# Designing a minibinder for a corrinoid adenosyltransferase

This site on a PVC-group corrinoid adenosyltransferase poses a problem of mixed charge. Acidic and basic side chains sit close together on a largely helical surface, so a binder residue that pairs with one charge can easily meet its opposite next door. A tryptophan shares the same surface.

Target sequence: MRSGKMRVATGKGDDGKTRFGGREYFKDDLLIEALGQLDELVSALGMVYLYEPHWDMRAEIREIQDRLLMCARWLCATACGDETDSGELTAFLEELTRKCERLEQELHLEPRQVLPGENMSSTYLDHARVVARRCERRLVSLKRDGEVDPDVVLKVANRLSDYLWLLARRADLQVH

Starting 67-residue binder: SMSLEEKLNAALDEARQAVEDKDRDAFFAAQRQGVAEVKEHGNDEQGEAFTDQMDALYALLQERIAQ

Modelled complex:
């Protein structure tokens, strides 16, 4: 078959390196690790999507996934020295913050330890939450390294983990 | 004022314009607008239909941006 399809198994990267923006990185470079964690978070939200019964929440999860890809693109551009604008990231952060505030008011939750596993939806939300927390840790490492400032992306990861926790608690309450 | 069908069609038109403009922000603003209208004035069948149409447009947006 003539080429016109993406080749997946090419052998590129078999030496533990990857390339973007005209630069070569080791695959465990702090920037690459942070980008990989954002990618993992998007993937974890895919499972949340598959088990979300409500069409409006599914639409919201898709927007969150897209905005996380925007965060990854912003980091890449910033690392390459391109001029970047964080206005869309700031708008995303502000929307997540408002959603957290609304859910906190609606749910009236008391602090207590929660063991995931009550239902499929909340369990995947809790998993995505801890993936977001790991992503946040890698963004902190990147910030402390000093070569690339993750700026608003770090705040997004922090706020999204809060939002996912609240969503998981709401999903537990909606069971039955 | 406008009917729910007219408001959803307007949101879809805005989403189509956002695809043409390669504008992610405008795209999701249109999605949020339509979701809000269905939640206030519609039902789950209309919500599923709207979301299916938005998913198809999102795929097109991604294609246009990637080109």
């Amino acid at each position: 078959m003539r080429s016109g399809k993406m080749r997946v198994a090419t052998g590129k990267g078999d030496d533990g390196k990857t390339r973007f923006g005209g630069r070569e990185y080791f695959k465990d470079d702090l920037l690459i690790e942070a980008l990989g964690q954002l990618d993992e978070l998007v993937s974890a939200l895919g499972m949340v999507y598959l088990y979300e019964p409500h069409w409006d929440m599914r639409a919201e999860i898709r927007e969150i996934q897209d905005r996380l890809l925007m965060c990854a693109r912003w980091l890449c551009a910033t690392a390459c020295g391109d001029e970047t604008d964080s206005g869309e990231l700031t708008a995303f952060l502000e929307e997540l913050t408002r959603k957290c505030e609304r859910l906190e008011q609606e749910l009236h939750l008391e602090p207590r330890q929660v063991l995931p596993g009550e239902n499929m939806s909340s369990t995947y939300l809790d998993h995505a939450r801890v993936v977001a927390r790991r992503c946040e840790r890698r963004l902190v490492s990147l910030k402390r390294d000093g070569e690339v400032d993750p700026d608003v992306v770090l705040k997004v990861a922090n706020r999204l983990s809060d939002y996912l926790w609240l969503l998981a608690r709401r999903a537990d309450l909606q069971v039955h | 004022s406008m009917s729910l069908e007219e408001k959803l069609n307007a949101a879809l038109d805005e989403a189509r314009q956002a695809v043409e403009d390669k504008d992610r922000d405008a795209f999701f603003a249109a999605q949020r607008q339509g979701v809000a209208e269905v939640k206030e004035h519609g039902n789950d069948e209309q919500g599923e239909a709207f979301t299916d149409q938005m998913d198809a447009l999102y795929a097109l947006l991604q294609e246009r941006i990637a080109q």

All structures and outcomes here are computational predictions, and none has been measured experimentally. Each candidate was compared with the parent sequence, meaning the best design up to that point.

## R24E

R24E in the binder gave a likely poorer candidate than the parent sequence. R24, on helix 2, had formed a salt bridge with target D66 while lying against the like-charged R73. Glutamate paired with R73 but now sat near D66, so reversing the charge apparently just moved the conflict.

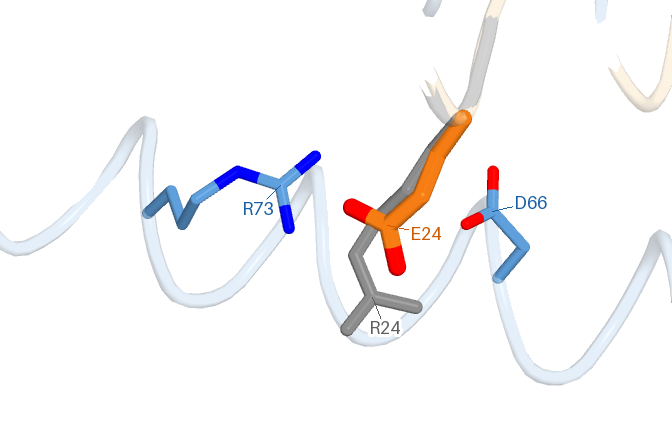
R24E beside target D66 and R73, with the old binder laid onto the new pose, the old side chain gray, the new one orange and target residues blue. Only one of the repeated predictions is pictured each time, with dashes for its possible hydrogen bonds; some don't hold up in repeat predictions, and the text doesn't count them.

## F28L

With F28L in place, the binder was predicted to bind far more loosely. F28, also on helix 2, had packed against target E63 and D66, whereas leucine reached only D66. A broad, flat ring probably covers the carbon portions of these side chains better than a branched group can.

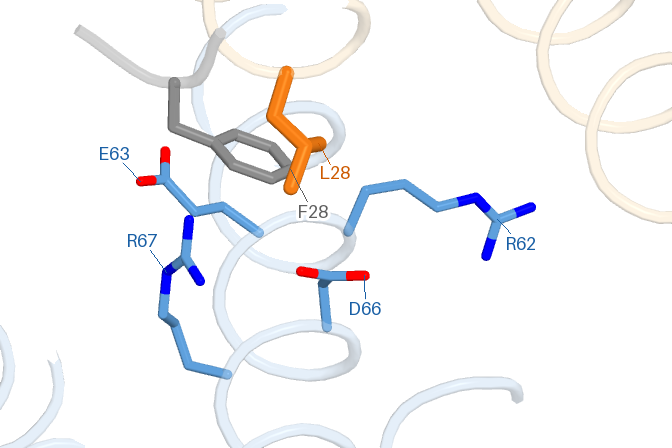
F28L with target R62, E63, D66 and R67.

## F28R

In the F28R variant, the modeled interaction was greatly weakened. Arginine rested on target E63 but left D66, and formed no salt bridge with either. Binder R32 gained packing on E63, while binder R24 stopped packing on target R73 and binder D44 lost target W55, suggesting a disturbance across the interface.

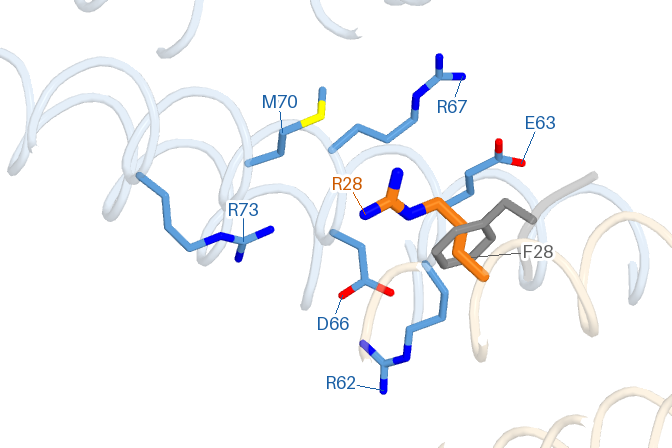
F28R with target R62, E63, D66, R67, M70 and R73.

## F28K

The binder bearing F28K was predicted to fall far short of the parent sequence. The complex could not be modeled with confidence, so nothing reliable can be said about what replaced the ring's packing on target E63 and D66.

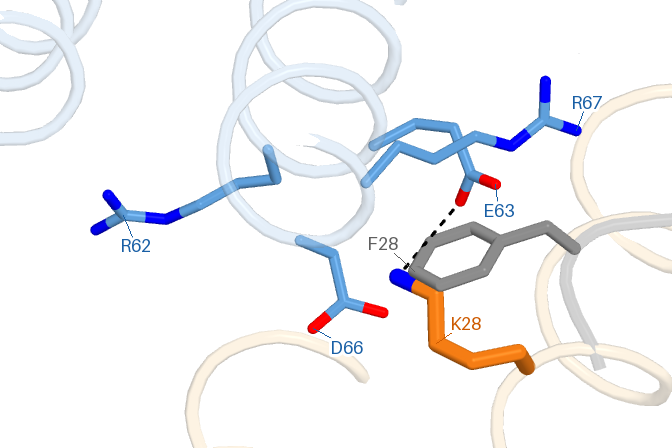
F28K with target R62, E63, D66 and R67.

## G47F

For G47F, predicted binding went down sharply. G47, on helix 3, had only grazed target W55, and the variant had no dependable binding arrangement. There may simply be no room for a ring here.

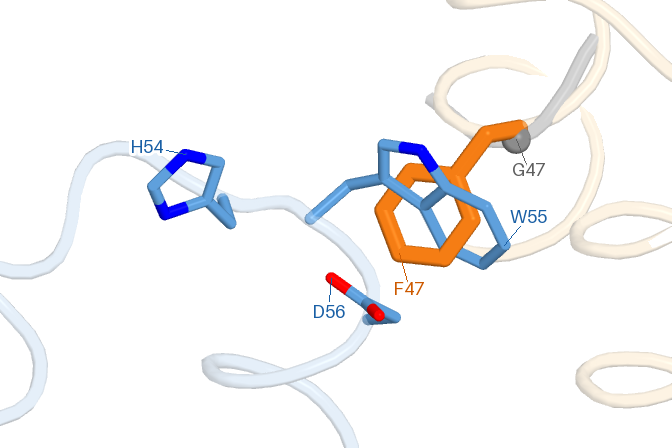
G47F with target H54, W55 and D56, the variant laid onto the earlier design's pose.

## F28H

F28H made a likely much poorer binder. Histidine kept the packing on target E63 and D66 and even added a hydrogen bond to D66. Those contacts do not explain the loss, though a smaller, more polar ring may cost more to strip of water.

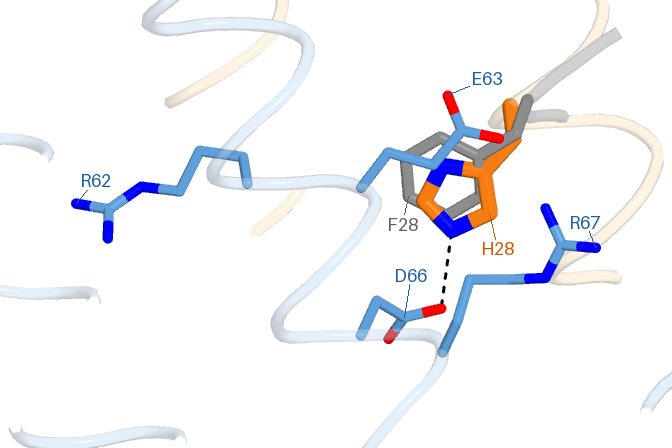
F28H with target R62, E63, D66 and R67.

## R24I

Once R24I was introduced, the binder was expected to hold the target far more loosely. The salt bridge to target D66 disappeared, and isoleucine merely brushed D66, R67 and R73. A nonpolar group presumably offered these charges little in return.

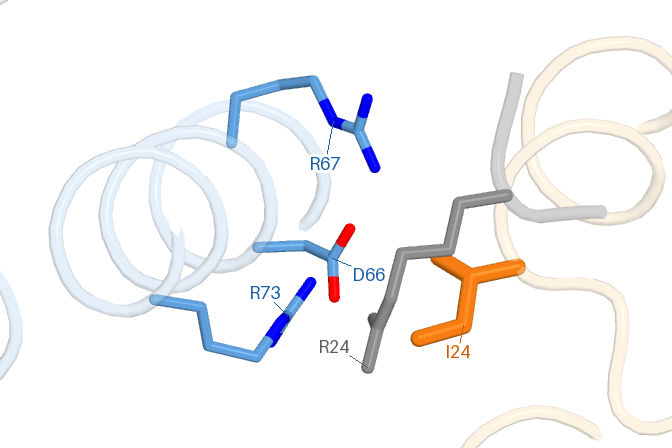
R24I with target D66, R67 and R73.

## R24S/V38I

In the R24S/V38I variant, the predicted interaction was strengthened. Serine made only slight contact with target D66, giving up both the salt bridge and the like-charge approach to R73. I38, on helix 2, packed on target W55 as valine had, and binder D55 gained a salt bridge to target R62.

A small polar residue may suit the charged patch, and isoleucine may cover the tryptophan better, but neither substitution was tested alone. The pair became the parent sequence.

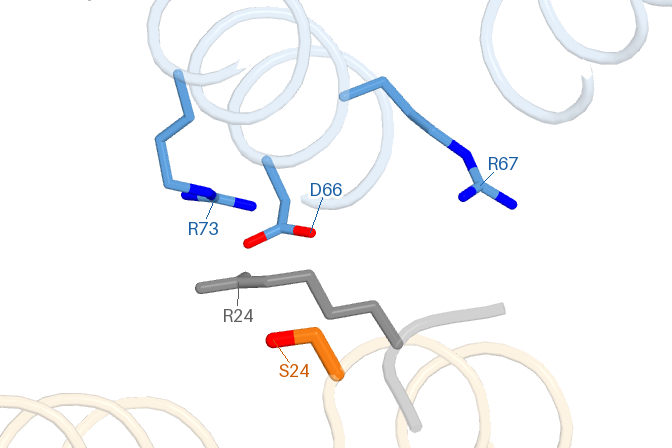
R24S with target D66, R67 and R73.

## F28R on the R24S/V38I background

The binder bearing F28R was predicted to underperform the new parent sequence by a wide margin. Phenylalanine had spanned target R62, E63 and D66. Arginine lay against D66 and R67, probably meeting repulsion from R67 and R73. Binder D25 also lost its salt bridge to R67, and binder Q31 its packing on target A59.

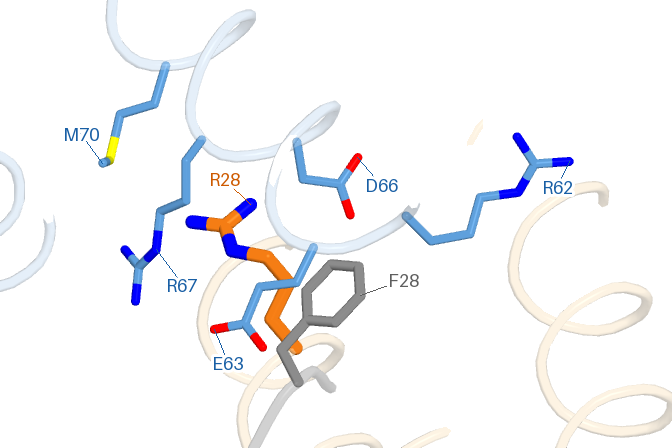
F28R with target R62, E63, D66, R67 and M70.

## F28Q

With F28Q, computed binding went down. Glutamine packed on target E63 and D66 and hydrogen-bonded to D66, but missed R62. Binder R32 gained packing on E63, while Q31 lost its packing on target A59. As with histidine, a hydrogen bond seemed a poor exchange for the phenyl ring.

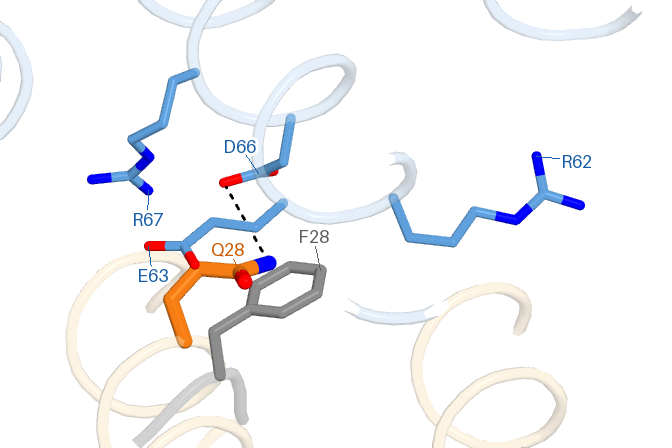
F28Q with target R62, E63, D66 and R67.

## Q31K

Q31K yielded a likely weaker binder. Q31, on helix 2, had both packed on target A59 and hydrogen-bonded to its backbone. Lysine kept only the packing, and the salt bridge from binder D55 to target R62 vanished. Either loss could have contributed.

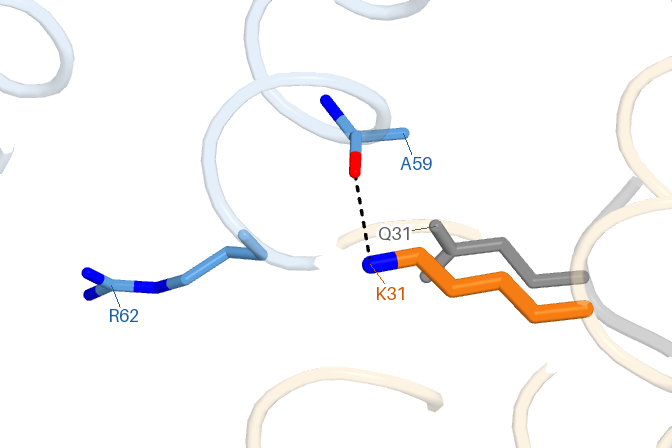
Q31K with target A59 and R62.

## Q62R

Once Q62R was made, the binder was predicted to bind more tightly. On helix 3, glutamine had skimmed target D66, and arginine made equally marginal contact with L69. Binder S24, however, gained a hydrogen bond to D66, so the benefit may have been indirect. This substitution joined the parent sequence.

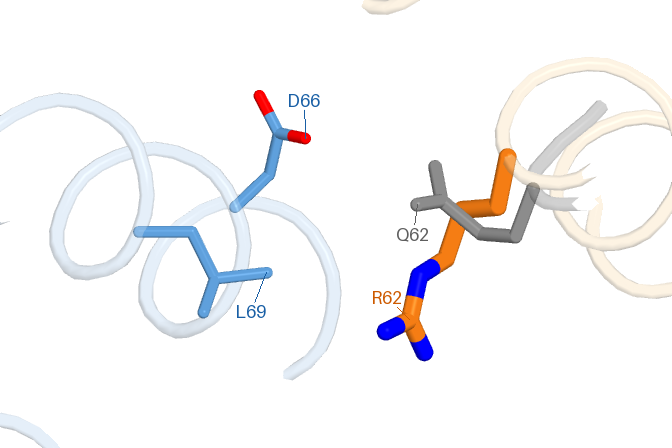
Binder Q62R with target D66 and L69.

## Q31N/R32N

In the Q31N/R32N variant, the modeled interaction was weakened. The shorter N31 hardly reached target A59 and lost the backbone hydrogen bond. Next to it, N32 offered target E63 a hydrogen bond in place of a salt bridge. Binder R62 also came near the like-charged target R73. Reach and charge both plausibly mattered, but their effects could not be separated.

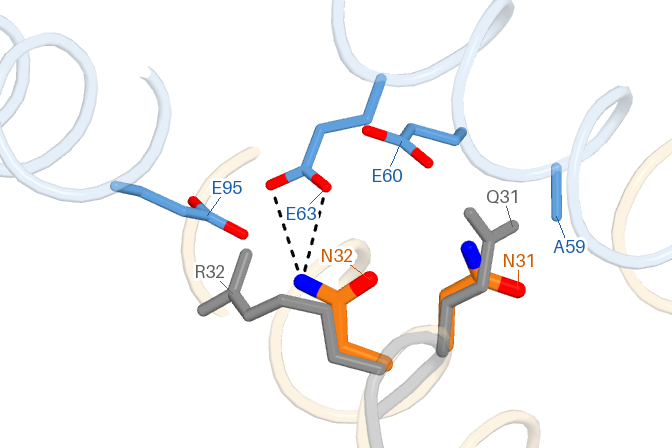
Q31N/R32N with target A59, E60, E63 and E95.

## K39L

The binder bearing K39L was predicted to perform like the parent sequence. Leucine, on helix 2, retained the packing on target W55 and D56 without lysine's salt bridge to D56. That bridge may have been worth little, or better nonpolar contact may have offset it. The parent sequence kept K39.

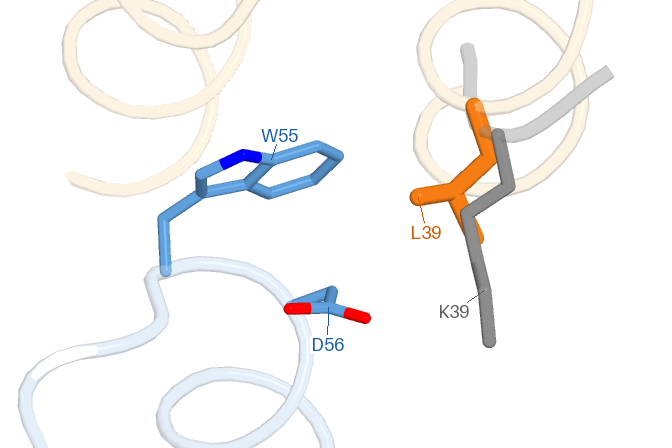
K39L with target W55 and D56.

## R32L

For R32L, predicted binding fell. Arginine had paired with target E63, whereas leucine made no persistent contact with the target. This single substitution suggested that the salt bridge was useful, in keeping with Q31N/R32N.

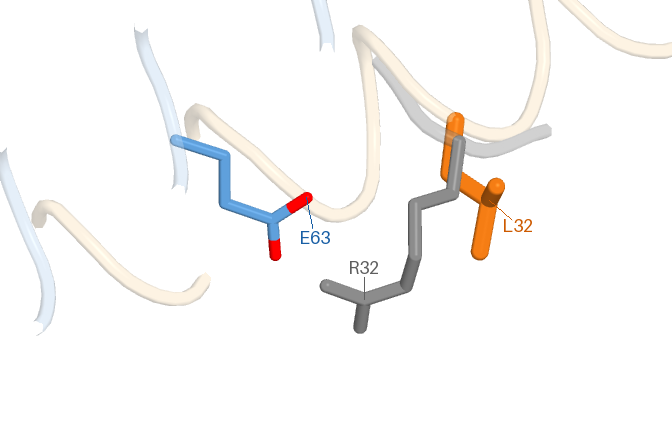
R32L with target E63.

## D25T

D25T produced a likely better binder. D25, on helix 2, had formed a salt bridge with target R67 while pressing against the like-charged E88. Threonine kept the packing on E88 and hydrogen-bonded to both residues, as a hydroxyl can by donating and accepting. Relief of repulsion probably outweighed the lost bridge and the loss of binder Y58's packing on target R62. The substitution was kept.

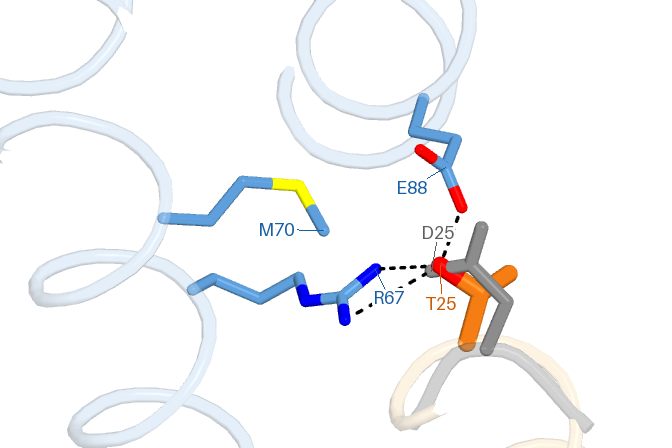
D25T with target R67, M70 and E88.

## The resulting design

The best design carried R24S/D25T/V38I/Q62R. It was predicted to bind far better than the starting binder, through a confidently modeled interface.

Final sequence: SMSLEEKLNAALDEARQAVEDKDSTAFFAAQRQGVAEIKEHGNDEQGEAFTDQMDALYALLRERIAQ

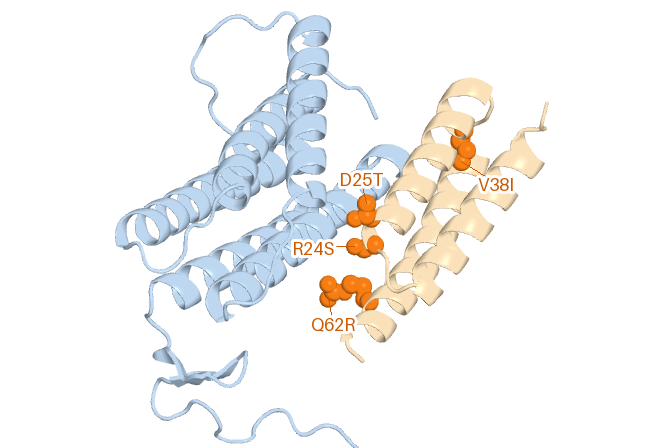
The final complex, with the target pale blue, the binder pale orange and side chains that differ from the start as orange spheres.

## What this target wants

The predictions favored phenylalanine at binder position 28, lying across target R62, E63 and D66. Every replacement tried, whether aliphatic, polar or basic, fared worse. They also favored Q31, which reached the backbone of target A59, and R32, which paired with E63.

Where opposite target charges crowded together, the models favored small hydroxyl side chains. Binder S24 ended up hydrogen-bonded to D66 and R67, and T25 to R67 and E88, although serine was only introduced alongside V38I. Arginine was preferred to glutamine at binder position 62, for uncertain reasons.

Around target W55, the favored design supplied nonpolar packing from V35, I38 and K39, with leucine serving equally at 39. On helix 3, binder D44 hydrogen-bonded to W55, E48 paired with R58, D55 engaged Y49 and R62, and Y58 hydrogen-bonded to D66. These helix 3 residues were never varied.

The predictions argued against a bulky ring at binder position 47, glutamate or isoleucine at 24, and giving up the polar contacts at 31 and 32. More generally, they suggested caution with any salt bridge that also brings a like charge close.